A proline sits beside a cysteine in a loop of the UPF0033 domain-containing protein from Alphaproteobacteria. That loop and the neighboring helices, with their mix of hydrophobic and charged side chains, form the site for the nanobody followed here. Every structure and effect below comes from a prediction model, and none from a binding experiment.

Target sequence: MSEETLDCIGLLCPLPVLRARKRLLALPAGTILAVQASDPMAAIDLPHFCAEAGHDFLGELQGAGFTTYRIRRNAT

Starting nanobody: QVQLVESGGGSAQPGGSLRLSCAVSGSTSNIYYMGWFRQAPGKQRELVARILRRYNIENYADSVKGRFTISRDNGWNTVYLQSNSLKPEDSAVYYCNVLDLSSDGYSYDEYWGQGTQVTVSS

Here is the predicted structure of the unmutated complex.
């Protein structure tokens, strides 16, 4: 199972969601997308997007000045 | 076409207050947030405050928490910034901003006002 990183540091919501949506549509089912975002609202926006789109929200990991959100692309 | 017109800027003494207003006209599709940014000379434009419509959540820069309050009318036609306990560091041009999602939710438009000057004496 592959994992890709998407750099959204410095972007304000909803931009991390818009970019994650586009990238996930281009990835095979089951791929993990690691979204790096610094907007604190991403902690609300990305899980909400995953619930709406049916992707698996795998969690978040704090970094230095940003947080990494891991999303697994659904089977559809 | 969406247009944003700011008002309420001006001069204040330290510890004073100003109330900024932004009138939004034109047709929006799906407002994601309304907010205020500011830019001081030689600095990058920074977020001051915004209201995220989907979540009904206010988000503030650390530098203004507890001093500034963002609000809007029920129709999302006007957004306000109540700026209390003003400091010289708050001196900047303040810009009203609307981020509007497309009807399909896959793209967005950003709208900006012309800006209103806030000057707090040192």
């Amino acid at each position: 199972m592959s994992e890709e990183t998407l750099d959204c540091i410095g972007l304000l919501c909803p931009l991390p969601v818009l970019r994650a949506r586009k990238r996930l549509l281009a990835l095979p089912a089951g791929t993990i997308l690691a979204v790096q975002a610094s907007d604190p609202m991403a902690a609300i926006d990305l899980p909400h997007f995953c619930a709406e789109a049916g992707h698996d929200f795998l969690g978040e990991l704090q970094g230095a000045g940003f947080t990494t959100y891991r999303i697994r692309r659904n089977a559809t | 076409q969406v247009q944003l017109v700011e008002s309420g800027g001006g001069s204040a003494q330290p510890g004073g207050s100003l109330r900024l207003s932004c009138a939004v006209s034109g047709s929006t599709s799906n407002i994601y947030y309304m907010g205020w940014f500011r830019q001081a000379p030689g600095k990058q434009r920074e977020l001051v405050a915004r209201i995220l419509r989907r979540y009904n959540i206010e988000n503030y820069a650390d530098s203004v928490k507890g001093r500034f309050t963002i609000s809007r009318d029920n129709g999302w036609n006007t957004v306000y910034l109540q700026s209390n306990s003003l400091k010289p560091e708050d001196s900047a041009v303040y810009y009203c901003n609307v981020l509007d999602l497309s009807s399909d939710g896959y793209s967005y438009d950003e709208y900006w006002g012309q800006g209103t000057q806030v000057t707090v004496s040192s």

Residues are numbered sequentially along each chain, without an antibody numbering scheme. Each design is built on and compared with the reference, the best design so far.

## Design 1: I57F

I57F, in CDR2, is computed to be strongly unfavorable. The isoleucine only grazes target M41 and I44, and with phenylalanine the nanobody has no reliable placement. The ring may be too bulky for this spot.

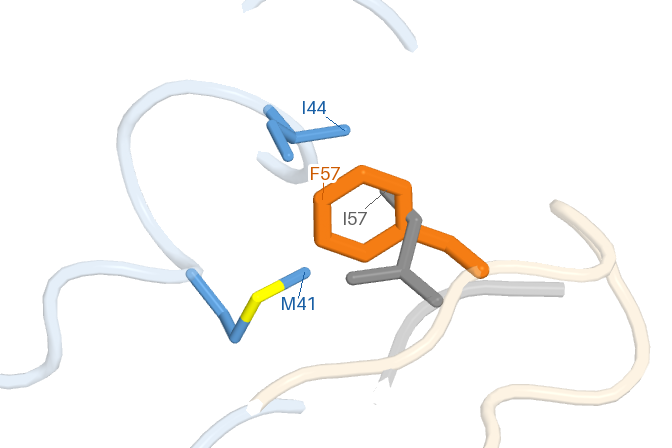
I57F near target M41 and I44, with the old side chain gray, the new one orange and target residues blue. The close-ups each come from a single predicted structure, whose polar contacts are dashed; the text goes by what most predictions agree on, which may be fewer bonds.

## Design 2: Y32M

The CDR1 substitution Y32M also comes out strongly unfavorable. The tyrosine lies against target C13, P14 and D45 and hydrogen bonds to D45. Methionine yields no convincing complex, suggesting that a flexible chain cannot replace the flat ring.

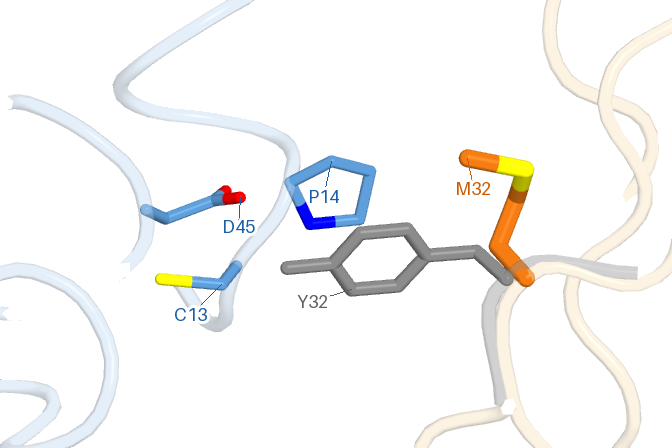
Y32M laid onto the reference pose, with target C13, P14 and D45.

## Design 3: L52F/L101V/G105Y

L52F/L101V/G105Y is computed to be favorable and becomes the reference. In CDR3, G105 hardly reaches the target, whereas Y105 packs against target P14, V17, L18, D45, H48 and F49. It also makes a hydrogen bond to D45 and a backbone hydrogen bond with R21.

Binder V101 settles onto target P14, and F52 in CDR2 keeps the leucine's contact with target M41. Filling the space beside the helices probably matters most, though the three substitutions arrive together.

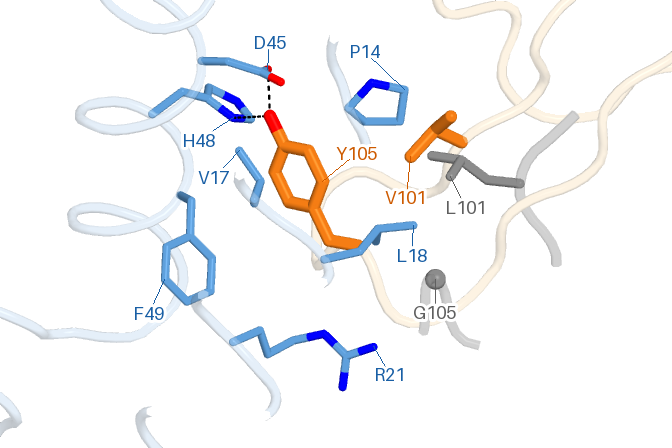
G105Y and L101V with target P14, V17, L18, R21, D45, H48 and F49.

## Design 4: R50K/I57M/Y106W

The prediction for R50K/I57M/Y106W is strongly unfavorable. In the reference, binder R50 forms a salt bridge with target D39, I57 touches target M41, and Y106 rests on target R21. Each substitution keeps its chemical class, yet the model finds no dependable pose, so the culprit is unclear.

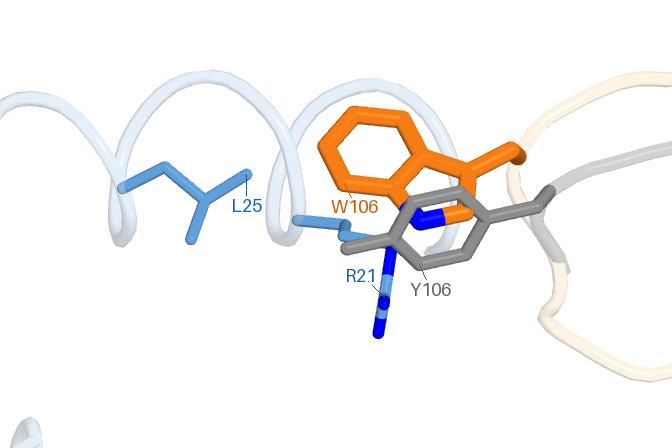
Y106W beside target R21 and L25.

## Design 5: F52E/Y106E/Y108W

F52E/Y106E/Y108W is computed to be unfavorable by a wide margin. Glutamates replace the rings covering target M41 and R21, and a larger ring replaces the tyrosine on target P14 and L18. No trustworthy pose emerges. Charge beside the hydrophobic methionine is one plausible cost.

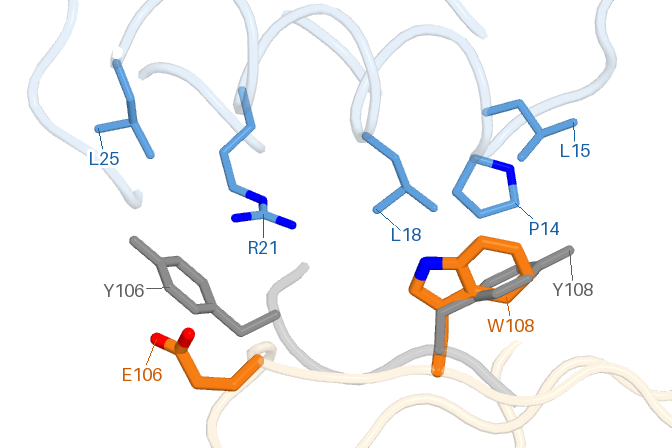
Y108W and Y106E laid onto the reference pose, with target P14, L15, L18, R21 and L25.

## Design 6: Y105Q

On its own, Y105Q is computed to be unfavorable. Glutamine hydrogen bonds to target R21 but gives up the tyrosine's broad packing and its bond to target D45. Gains elsewhere, including a salt bridge from binder R54 to target E52, do not compensate. This supports a role for Y105 in the earlier improvement.

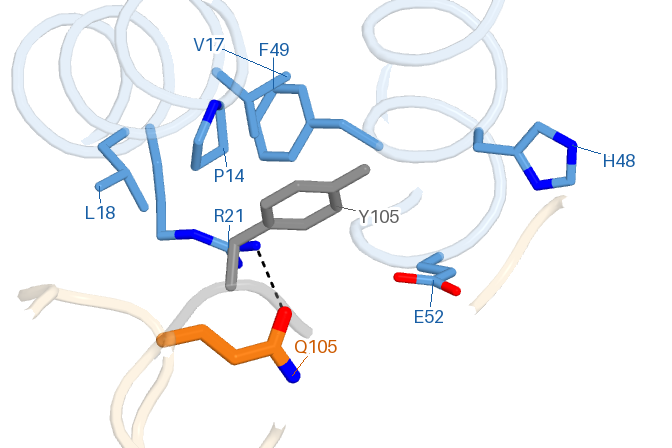
Y105Q with target P14, V17, L18, R21, H48, F49 and E52.

## Design 7: Y33R

Y33R, in CDR1, is computed to be favorable and is carried forward. The tyrosine only brushes target C13, while arginine hydrogen bonds to its backbone. A long hydrogen bond donor seems well suited to reaching this loop.

Other contacts shift too: binder D104 gains a salt bridge with target R21, while binder Y108 loses its packing on target P14.

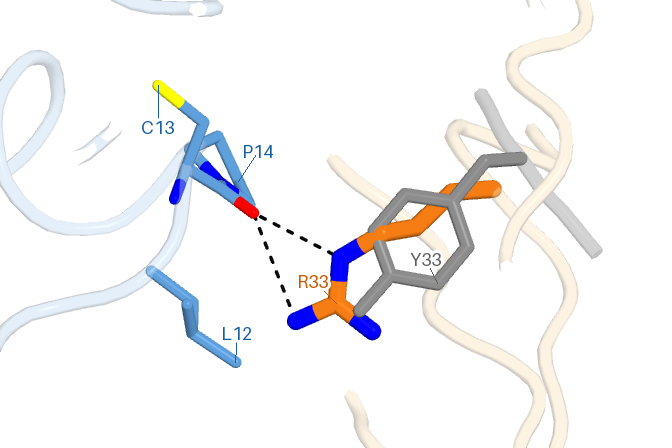
Y33R beside target L12, C13 and P14.

## Design 8: Y32D/R54A/Y55D

Y32D/R54A/Y55D gives a strongly unfavorable prediction. Both tyrosines hydrogen bond to target D45 in the reference, and binder R54 forms a salt bridge with it while touching target H48. The variant cannot be placed with confidence, perhaps because it removes those partners and brings two negative charges toward an aspartate.

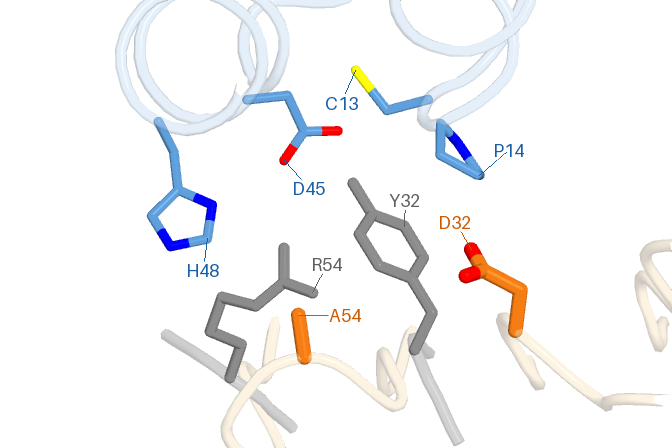
Y32D and R54A with target C13, P14, D45 and H48.

## Design 9: Y32F/L99F

Together, Y32F/L99F are computed to be favorable, and both join the reference. Binder F32 still packs against target P14 and D45, although the hydrogen bond and the C13 contact are gone. In CDR3, F99 extends beyond the leucine's contact with target P14 to reach L15 and L18.

The wider hydrophobic coverage may outweigh the lost polar contacts, which include binder D104's salt bridge. Neither substitution is tested alone.

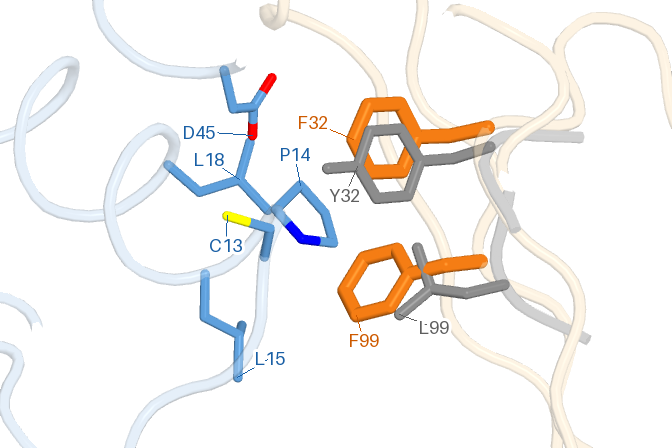
Y32F and L99F with target C13, P14, L15, L18 and D45.

## Design 10: V101S/Y105W

V101S/Y105W is computed to be strongly unfavorable. Serine loses the valine's hold on target P14. Tryptophan still covers target V17, L18 and F49, but leaves D45 and H48 and hydrogen bonds to E52 instead. Either the uncovered proline or the poorer fit of a larger ring could be responsible.

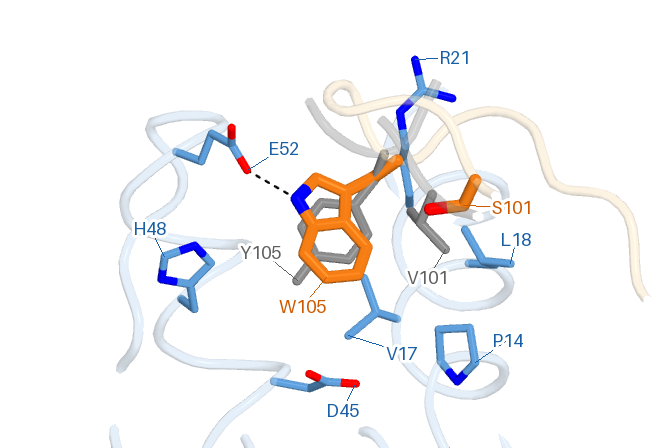
Y105W and V101S with target P14, V17, L18, R21, D45, H48 and E52.

## Design 11: F32R/V101L

The computed effect of F32R/V101L is unfavorable. Locally it looks appealing, since R32 forms a salt bridge with target D45 and L101 touches target P14 and L18. However, binder Y105 trades its hydrogen bond to target D45 for one to E52 and loses its backbone bond with R21. The new contacts may be disturbing better ones.

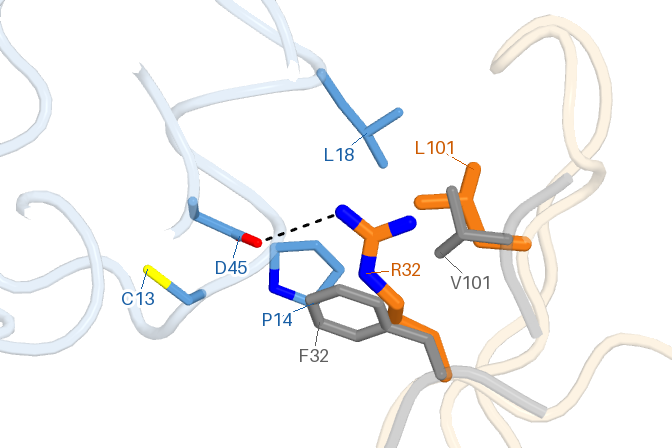
F32R and V101L with target C13, P14, L18 and D45.

## Design 12: R54E/Y55R

In CDR2, R54E/Y55R comes out strongly unfavorable. Binder Y55 spans target M41, I44, D45 and H48 and hydrogen bonds to D45, whereas arginine merely skims I44. Binder E54 scarcely meets target H48, and Y105 also loses its bond to target D45. Losing so much contact with this helix probably explains the drop.

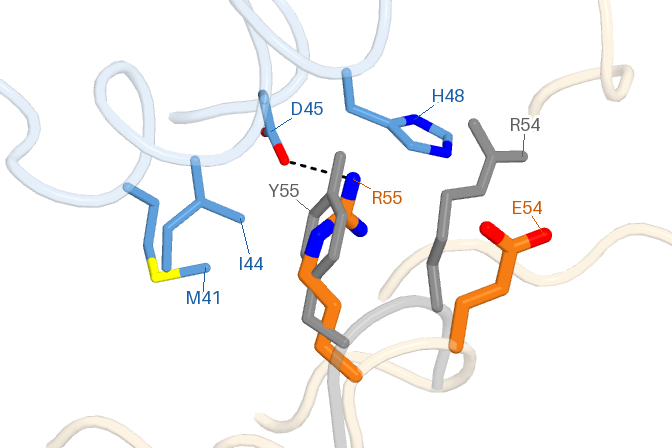
Y55R and R54E with target M41, I44, D45 and H48.

## Design 13: I57A

I57A is computed to be roughly neutral, and the reference keeps isoleucine. Alanine gives up most of the contact with target M41, which therefore seems dispensable. Set beside I57F, this suggests that the position tolerates shrinking better than added bulk.

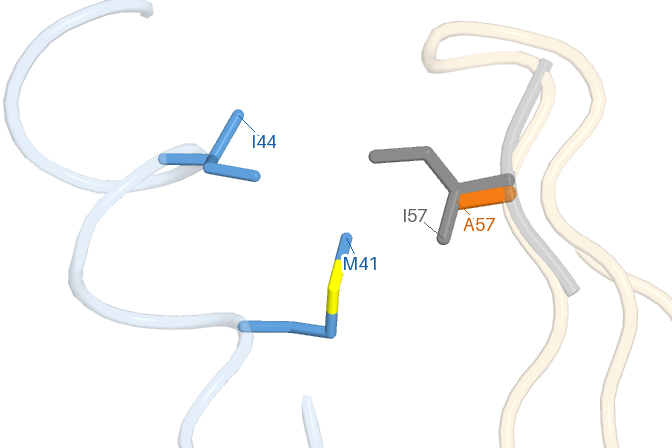
I57A near target M41 and I44.

## Design 14: F52R/V101P/D104N

For F52R/V101P/D104N, the computed result is strongly unfavorable. In the reference, F52 covers target C13 and M41, V101 sits on target P14, and D104 is only marginally near target R21. The variant has no credible pose. A charge in the hydrophobic patch or a proline constraining CDR3 could each be to blame.

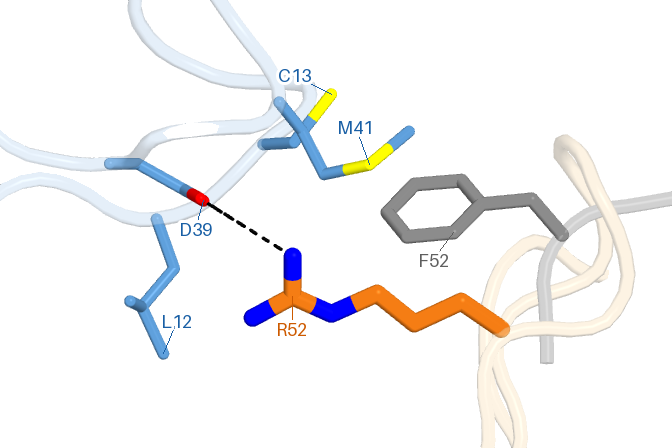
F52R with target L12, C13, D39 and M41.

## Design 15: R33Y/R54V/I57A

R33Y/R54V/I57A is computed to be unfavorable. Restoring tyrosine removes the hydrogen bond to the backbone of target C13, while valine and alanine hardly reach target H48 and M41, respectively. Given the earlier single substitutions, the reversal at 33 is a likelier cost than I57A, and R54V may add to it.

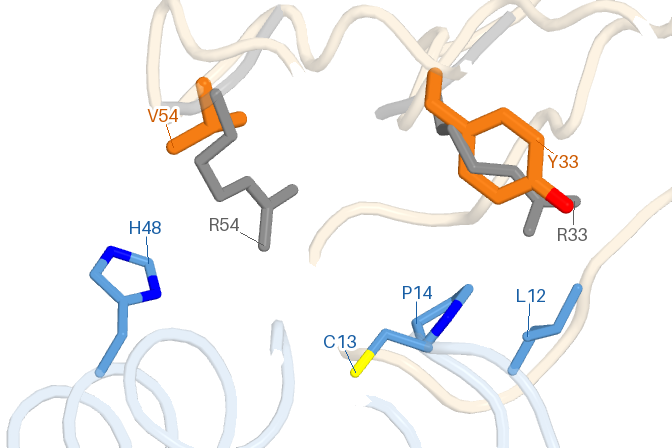
R33Y and R54V with target L12, C13, P14 and H48.

## Design 16: F32Q/Y105G

F32Q/Y105G has a large unfavorable effect in the model. Glutamine finds no stable contact where the ring met target P14 and D45. Glycine keeps only the backbone hydrogen bond with target R21, and binder V101 slips from target P14 to L18. The loss of two aromatic surfaces is the likely cause.

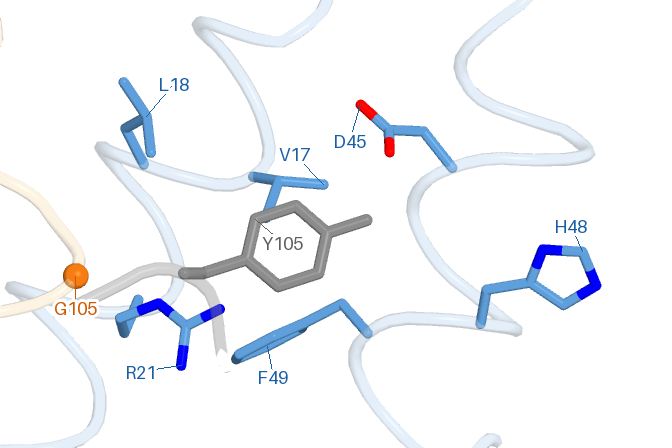
Y105G with target V17, L18, R21, D45, H48 and F49.

## Design 17: R54K/Y105F

R54K/Y105F is computed to be unfavorable. Binder K54 exchanges packing on target H48 for a salt bridge with E52. Binder F105 cannot hydrogen bond to target D45 and packs only against L18 and R21. The tyrosine's hydroxyl may hold its ring in place, though the lysine could share the blame.

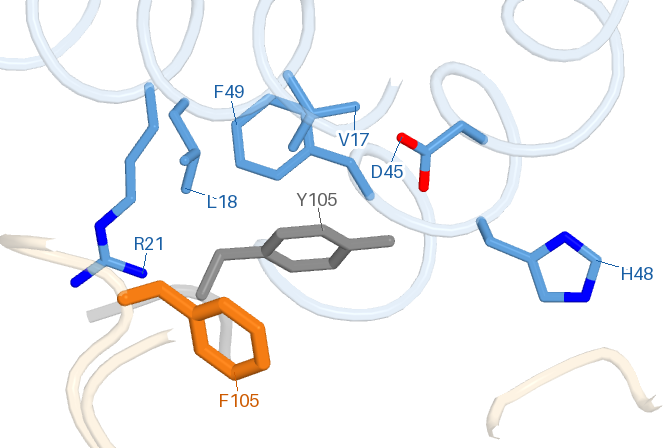
Y105F with target V17, L18, R21, D45, H48 and F49.

## The resulting nanobody

Design 9 is the best overall, carrying Y32F/Y33R/L52F/L99F/L101V/G105Y. It is computed to be far more favorable than the start, with a confidently predicted interface.

Final sequence: QVQLVESGGGSAQPGGSLRLSCAVSGSTSNIFRMGWFRQAPGKQRELVARIFRRYNIENYADSVKGRFTISRDNGWNTVYLQSNSLKPEDSAVYYCNVFDVSSDYYSYDEYWGQGTQVTVSS

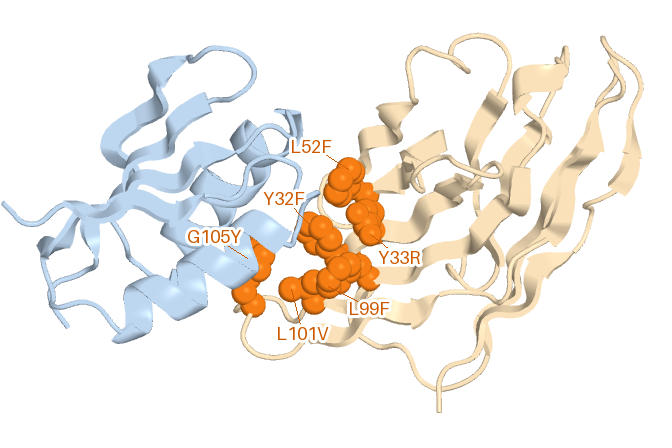
The whole final complex, with the target pale blue, the binder pale orange and side chains that differ from the start as orange spheres.

## What this target wants

The predictions favor hydrophobic cover around target P14, supplied by binder F32, F99 and V101, with F52 over target C13 and M41. They favor tyrosines at binder positions 55 and 105, which pack against the helices and hydrogen bond to target D45. Arginine at binder position 33 reaches the backbone of target C13, while binder R50 pairs with target D39.

The predictions argue against a bulky ring at binder position 57, a nonaromatic residue at 32, and any of the tested replacements for Y105. Charges at 52 and 55 also look risky, although they appear only in combinations. In these models, a new salt bridge does not make up for disturbing a tyrosine that provides both broad packing and a hydrogen bond.